Reading antibody variants against ribosomal protein eL38

Our target is the eukaryotic large ribosomal subunit protein eL38: MNRIEEIKDFLLTARRKDAKSVKIKKNKNNVKFKVRCSKYLYTLVITDKEKAEKLKQSLPPGDLEEQKALVCSRLV

Our starting antibody Fv, numbered sequentially along each chain, is: VH: QVQLVQSGAEVKKPGSSVKVSCKASGGTFSRSYFHWVRQAPGQGLEWIGRIYPSDGSTNYNQKFKGRATITADKSTSTAYMELSSLRSEDTAVYYCARSAGLSPSMLDYWGQGTLVTVSS VL: QIQLTQSPSSLSASVGDRVTITCSASSSILFIYWYQQKPGKAPKAWIYYSDKLQSGVPSRFSGSGSGTDYTLTISSLQPEDFATYYCQQHDGNLYTFGGGTKVEIK

In silico complex, binder last:
């Protein structure tokens, strides 16, 4: 499992040419942001709800839905 | 190499409309954001709005809501911005710019700008 | 709606000087972005995620800050650094520019 610890590093990974999709999973105690690249799935775990919400709001909702046939776990 | 090429300068009368085009090449059109930013003479940058061509969704600066219409044509990789009810205060250089679609990002590629002059 | 206040609006400095430009947000933001614009040209992406230099930006430039207060610093001003610098932020929906800081050499 490829875990990313910093928001900036997650976003740099999501900017890679081989990045395909971003998923958001909201759990009771944290929010996980996952970026699928060619070989690996990279995961950022945020426990600060305010930071997680700001990051989620800045991501493109339409792009997340279109890049994956399966419904991603959005904050719904 | 991403390039944004805009339509040529325009001179308009007050009360009319203008439609500026921005043709993108060298990148993914549908999965990038396309923005419109204007700059009046001697003034700063002012964001008008943006479109995500993949789903056609738009967001506008409230100042321009009701006057600005941003569209995109995926078949020609071209974004458009139409501004109606023109006033002399709308005289500006209008830029298109791109930002990446998978993460929060800046406007990393800019068109050459289109001068729109509104003669009162 | 978040407002960005840049300071100063203009400055004059000598080649070799250390120059600092500030950008204050009306409420906390995740990142500031900086653009360089020379007269008659489109803006160029300069600094992203508050402190990351865009490719091709000289290492004399740096960005810093968090929360509401951000800075762009030029450690040793060069003649080619004459430009106006804009800060910018966004939340995915709305994008806001600061008013700009014009840097002149004297």

Every structure and binding verdict here comes from prediction, and none from measurement.

We begin with light D51E, and its predicted effect on binding is unfavorable. In the parent, our best design so far, light D51 in CDR-L2 forms a salt bridge with target K8. Glutamate keeps the charge and adds one carbon, yet the variant cannot be placed on the target with confidence. Reach may matter here, but that is an inference. We keep the aspartate.

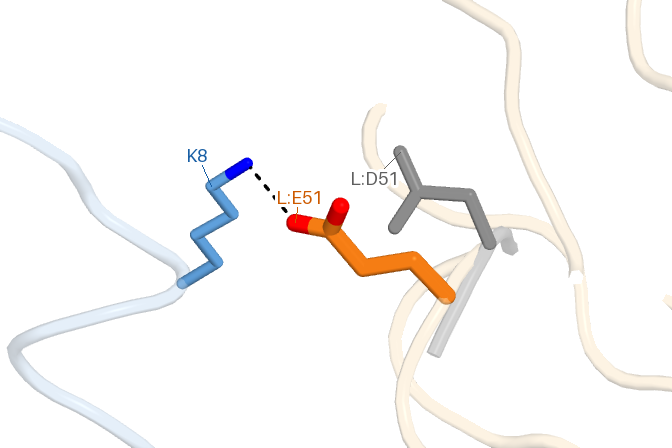
Light D51E is shown beside target K8, with the old side chain gray, the new one orange and the target residue blue. Dashes in these pictures mark polar contacts in a single prediction; some don't hold up in repeat predictions, and the text doesn't count them.

In round two the edit is light D91Y, and the computed verdict is destabilizing. The aspartate, in CDR-L3, only brushes target Q57 and S58. With tyrosine in this parent, no reliable arrangement of the complex emerges, so contacts cannot explain the loss. The parent stays.

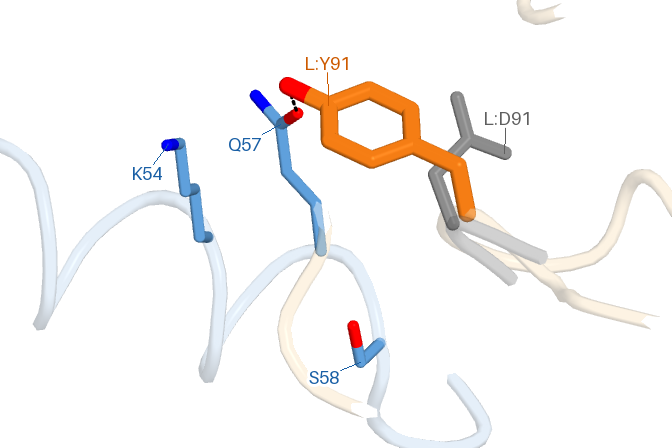
Light D91Y is shown with target K54, Q57 and S58.

Round three, heavy M106E, is predicted to stabilize the complex. The methionine, in CDR-H3, has no lasting contact with the target, whereas glutamate forms a salt bridge with target R15, on a helix. Heavy L102 also picks up target V22. Giving the arginine an oppositely charged partner is the likely benefit, and we carry the edit forward.

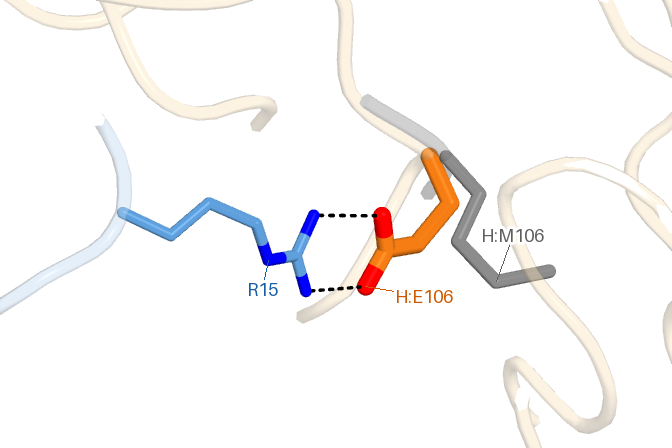
Heavy M106E is shown with target R15.

According to the prediction, heavy L102G in round four makes the binder no better or worse at holding the target. This CDR-H3 leucine lies against target A19, S21 and V22. Glycine merely grazes target L59, and heavy Y52 loses its contact with target G62. So a visible contact need not be an essential one. We keep the leucine.

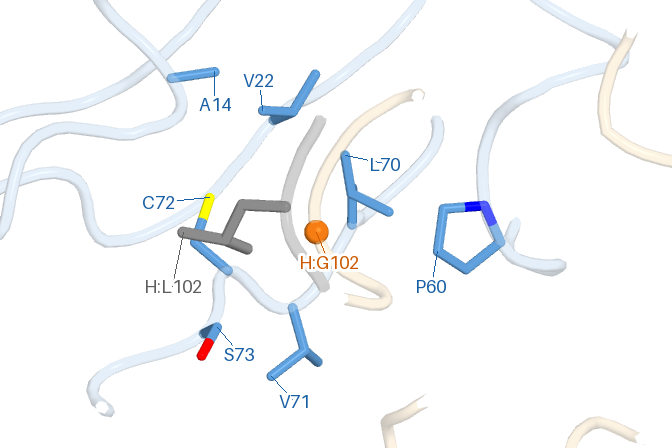
Heavy L102G is shown with target A14, V22, P60 and L70 through S73.

If we make heavy D55K+A100L, as in round five, binding is expected to be better. In CDR-H2, heavy D55 hardly reaches target G62. Lysine hydrogen-bonds to that glycine's backbone and rests against both it and target D63, plausibly a better match for an acidic loop. In CDR-H3, heavy L100 meets target R15, where alanine had no steady partner.

Nearby, heavy Y33 gains a hydrogen bond to the backbone of target G62, while heavy S103 bonds to the backbone of target L11 and touches target A14. This round cannot divide the credit, and both edits go forward.

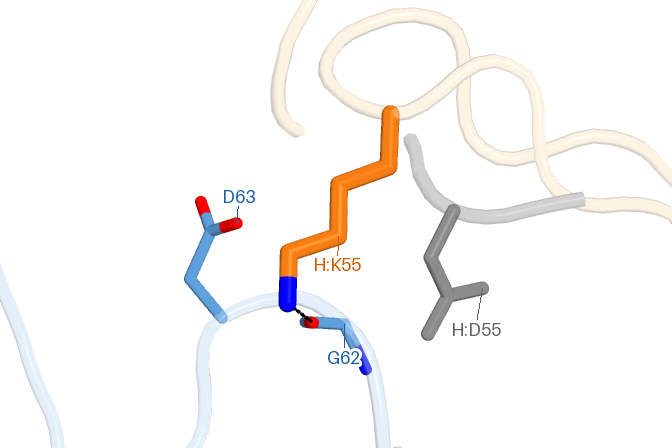
Heavy D55K is shown with target G62 and D63.

Against that new parent, round six, heavy S99H+P104G in CDR-H3, is predicted to bind worse. Neither residue at heavy 99 holds a target contact. The proline nestles against target L11, S58 and L59, while glycine only skims S58. Some contacts appear elsewhere, but heavy Y33 and K55 lose their bonds to target G62. Losing the proline's surface and stiffness is a plausible cause, though the edits are not separated. We take neither.

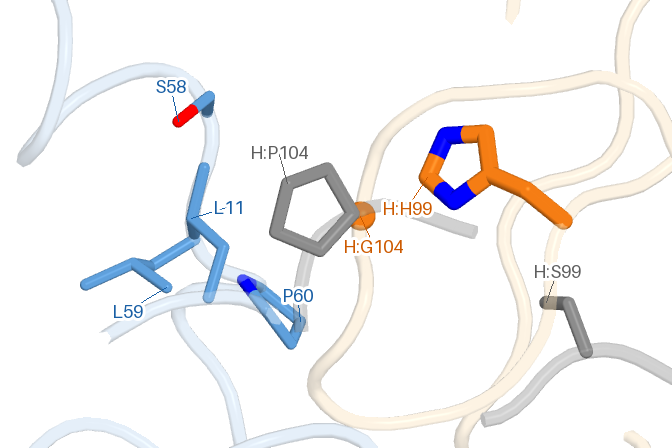
Heavy S99H+P104G is shown with target L11, S58, L59 and P60.

Round seven is light L30Y, and its modelled effect is unfavorable. The CDR-L1 leucine leans on target K54, and tyrosine reaches target I7 as well. But heavy K55 lets go of target D63, and heavy S103 loses its bond to target L11. Perhaps the larger ring shifts the fit elsewhere. The leucine stays.

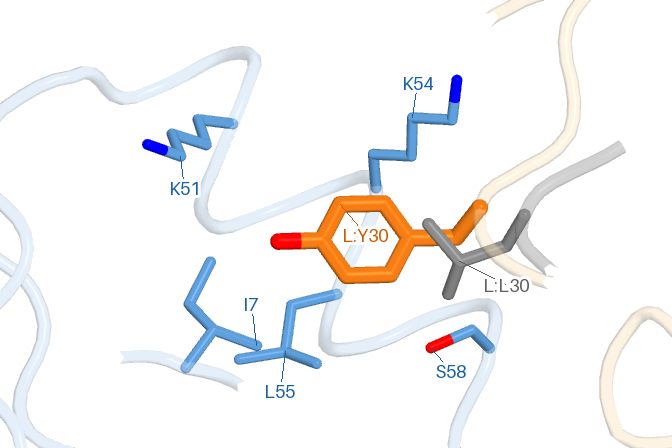
Light L30Y is shown with target I7, K51, K54, L55 and S58.

For heavy K55S in round eight, the computed verdict is destabilizing. Serine keeps neither the lysine's hydrogen bond to target G62 nor its contact with target D63. Heavy Y33 also loses its bond to that glycine, and heavy Y52 shifts its packing from target D63 to P60. This single edit suggests that the long, positive side chain helps organize the grip on the loop, and we retain it.

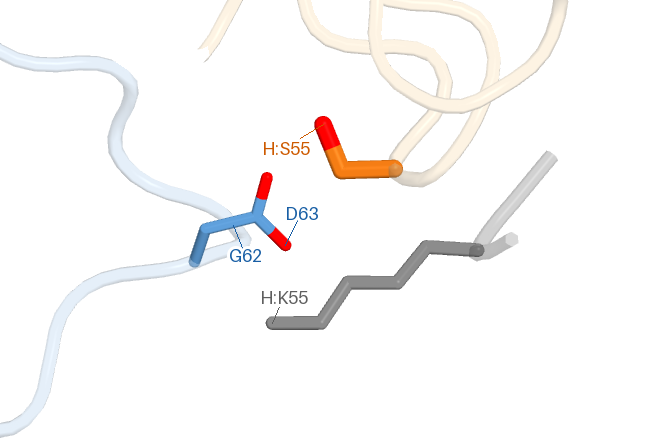
Heavy K55S is shown with target G62 and D63.

Round nine returns to light D91Y, which is predicted to stabilize the complex. Where aspartate just brushes target Q57, the ring lies against target K54 and Q57. Light H90 now meets target S58, light G92 makes a backbone-to-backbone hydrogen bond with target Q57, and heavy S103 reaches target R15. The same edit lost in round two, so the intervening heavy edits may supply a pose that can use the ring. It joins the parent.

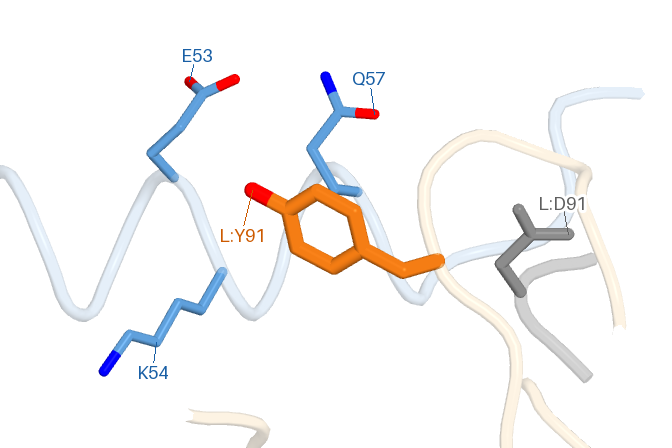
Light D91Y is shown with target E53, K54 and Q57.

In round ten, the prediction is that heavy L102Y makes the binder far worse at holding the target. Leucine fits against target A19, K20 and S21, while tyrosine makes only glancing contacts. The salt bridge from heavy R31 to target D63 goes, as does the contact of heavy P104 with target S58. Since glycine was tolerated in an earlier parent, excess bulk seems the likely problem. We keep leucine.

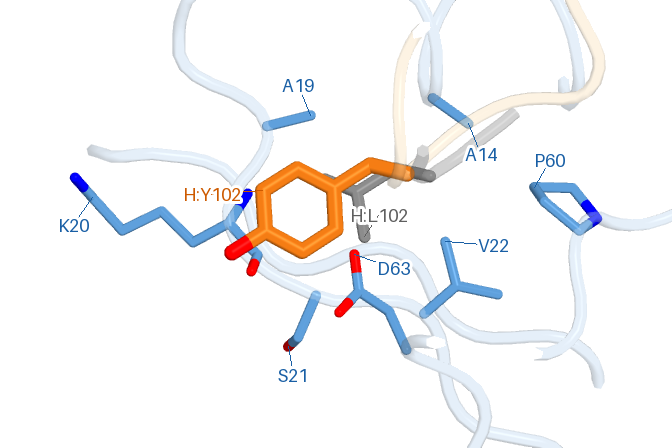
Heavy L102Y is shown with target A14, A19 through V22, P60 and D63.

With heavy R50N+S103Y in round eleven, binding is expected to be better. The CDR-H2 arginine scarcely meets target P61, and asparagine has no steady contact. In CDR-H3, tyrosine covers target A14 and R15 as serine did, presumably with more surface. Heavy Y33 adds packing against target G62 and light G92 adds a bond to target Q57, although heavy P104 leaves target S58. Either edit could be responsible, and both go forward.

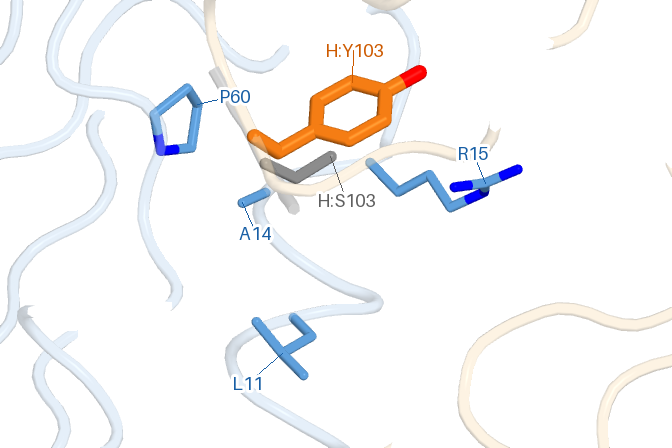
Heavy S103Y is shown with target L11, A14, R15 and P60.

Round twelve, heavy L100A, is predicted to bind about as well as the parent. The leucine touched target R15 when it arrived, but by now it only grazes target P60, and alanine does the same. It appears to contribute little in this setting. The parent is unchanged.

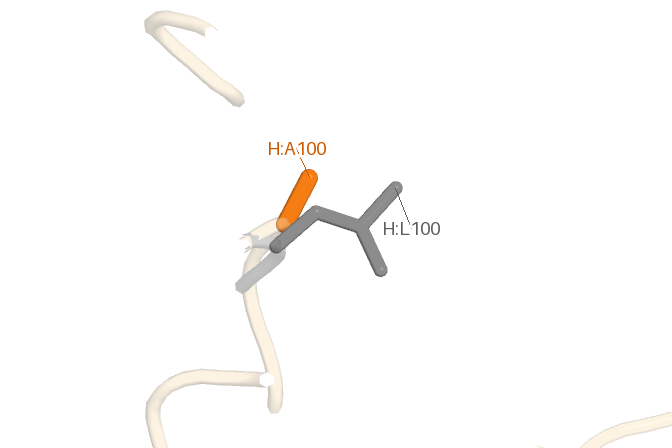
Heavy L100A is shown with no target residue close enough to draw.

Round thirteen is heavy G101D + light D51E, and the predicted effect is strongly unfavorable. In the parent, the CDR-H3 glycine lightly touches target P60 and G62, and the aspartate pairs with target K8. The variant yields no trustworthy complex to inspect. Light D51E already lost alone, so we cannot say what heavy G101D adds. Both are dropped.

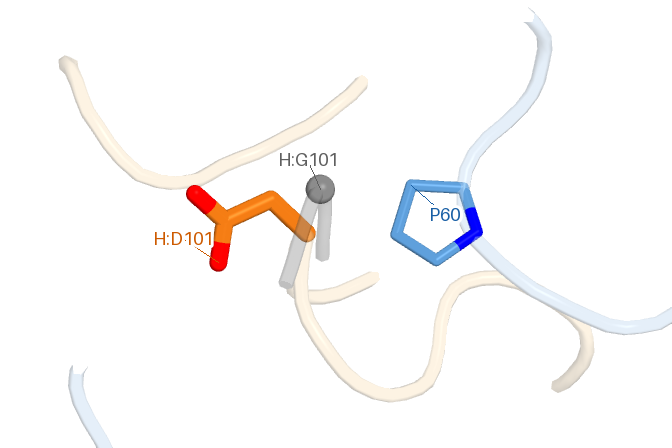
Heavy G101D is shown with target P60.

In round fourteen the edit is heavy Y52L, and the computed verdict is strongly destabilizing. This CDR-H2 tyrosine lies against target G62 and D63 and hydrogen-bonds to the latter. Leucine holds neither. Despite small gains elsewhere, heavy R31 loses its salt bridge to target D63 and heavy K55 its packing against target G62. The ring and hydroxyl probably anchor this cluster, and tyrosine stays.

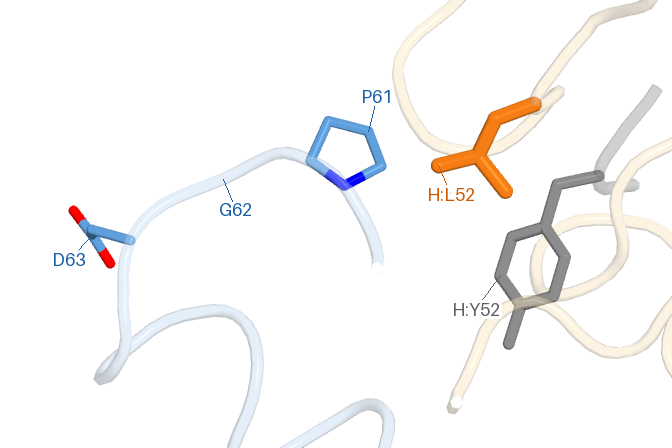
Heavy Y52L is shown with target P61, G62 and D63.

Round fifteen, heavy Y103S+P104G, is predicted to destabilize the complex greatly. Serine keeps the tyrosine's contact with target A14 but gives up R15. Glycine trades the proline's hold on target L11, L59 and P60 for a faint touch of P60. Both variants containing heavy P104G lose, which points toward the proline without isolating it. We keep both rings.

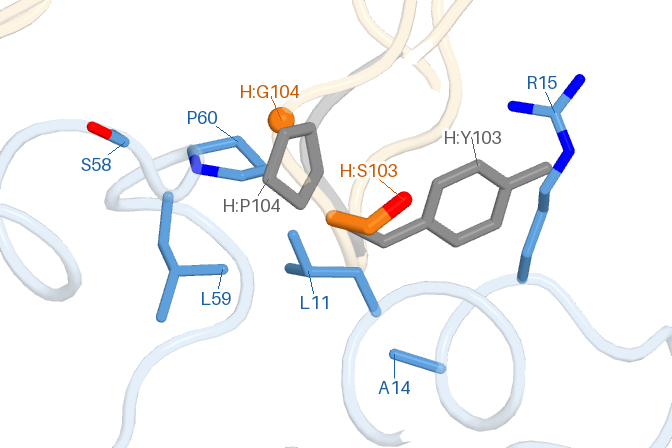
Heavy Y103S+P104G is shown with target L11, A14, R15, S58, L59 and P60.

If we make light L30Y+Y48E in round sixteen, binding is expected to be far poorer. Light Y30 keeps the leucine's contacts with target I7, K54 and L55 and adds a bond to the backbone of target K51. At light 48, in the framework, a salt bridge replaces ring packing against target R15.

Those sound like gains, but light Y49 loses its backbone bond to target K8 and its contact with L12, and heavy L102 loses target K20. New polar contacts apparently cannot pay for a disturbed fit. Neither edit is kept.

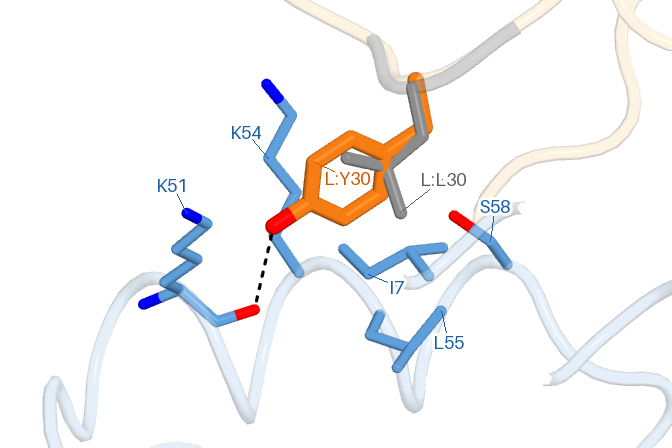
Light L30Y is shown with target I7, K51, K54, L55 and S58.

In round seventeen, the prediction is that light Y48F leaves the binder no better or worse at holding the target. Phenylalanine rests against target R15 just as tyrosine does, and light Y49 gains a hydrogen bond to that arginine. The hydroxyl at light 48 seems dispensable, and the parent stays as it is.

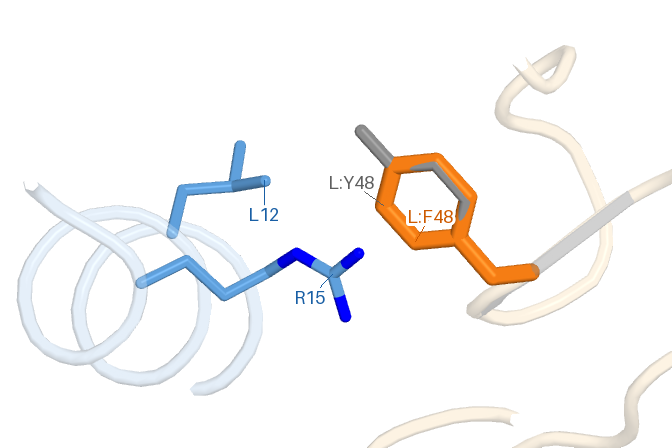
Light Y48F is shown with target L12 and R15.

Round eighteen, heavy E106W + light Y91K, is predicted to bind far worse than the parent. It removes the salt bridge to target R15 and the ring against target K54 and Q57, and no dependable complex results. A lysine near target K54 might also be repelled, but we cannot apportion the loss. Both edits are set aside.

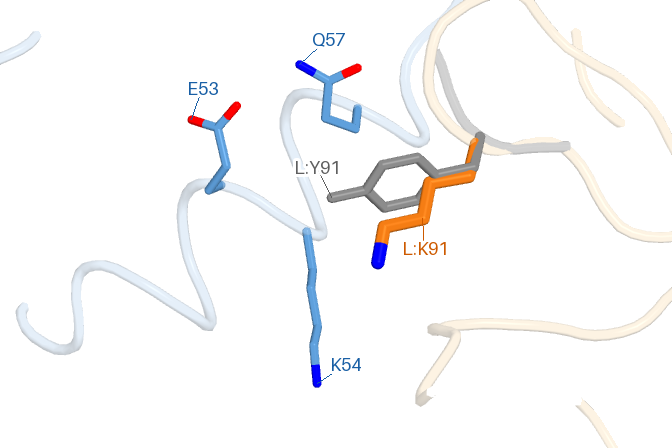
Light Y91K, laid onto the parent's pose, is shown with target E53, K54 and Q57.

The best design overall is therefore the one from round eleven, carrying heavy R50N+D55K+A100L+S103Y+M106E and light D91Y. It is predicted to bind far better than the start, with a confidently modelled interface.

Here is its sequence: VH: QVQLVQSGAEVKKPGSSVKVSCKASGGTFSRSYFHWVRQAPGQGLEWIGNIYPSKGSTNYNQKFKGRATITADKSTSTAYMELSSLRSEDTAVYYCARSLGLYPSELDYWGQGTLVTVSS VL: QIQLTQSPSSLSASVGDRVTITCSASSSILFIYWYQQKPGKAPKAWIYYSDKLQSGVPSRFSGSGSGTDYTLTISSLQPEDFATYYCQQHYGNLYTFGGGTKVEIK

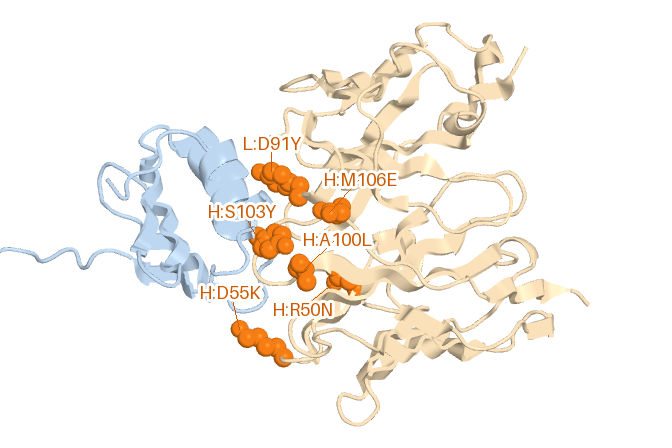
The whole final complex is shown with the target pale blue, the binder pale orange and the side chains that differ from the start as orange spheres.

So what does this target want from a binder? Along the target helix bearing K8 and R15, the predictions favor acids with rings around them: aspartate at light 51 for the lysine, and glutamate at heavy 106 for the arginine. Heavy Y103, light Y49 and either tyrosine or phenylalanine at light 48 flank that arginine, while heavy P104 spans target L11, L59 and P60.

At the target loop from P60 to D63, they favor tyrosine at heavy 52 and lysine at heavy 55, supported by heavy Y33 and R31. Along the target helix bearing K54 and Q57, they favor leucine at light 30 and, once the heavy chain's contacts are in place, tyrosine at light 91.

Heavy 100 and 102 tolerate smaller residues where tested. The predictions argue against tyrosine at heavy 102 or light 30, a longer acid at light 51, leucine at heavy 52, serine at heavy 55, and probably glycine at heavy 104. Above all, they favor side chains that add a contact while preserving the fit of the rest of the interface.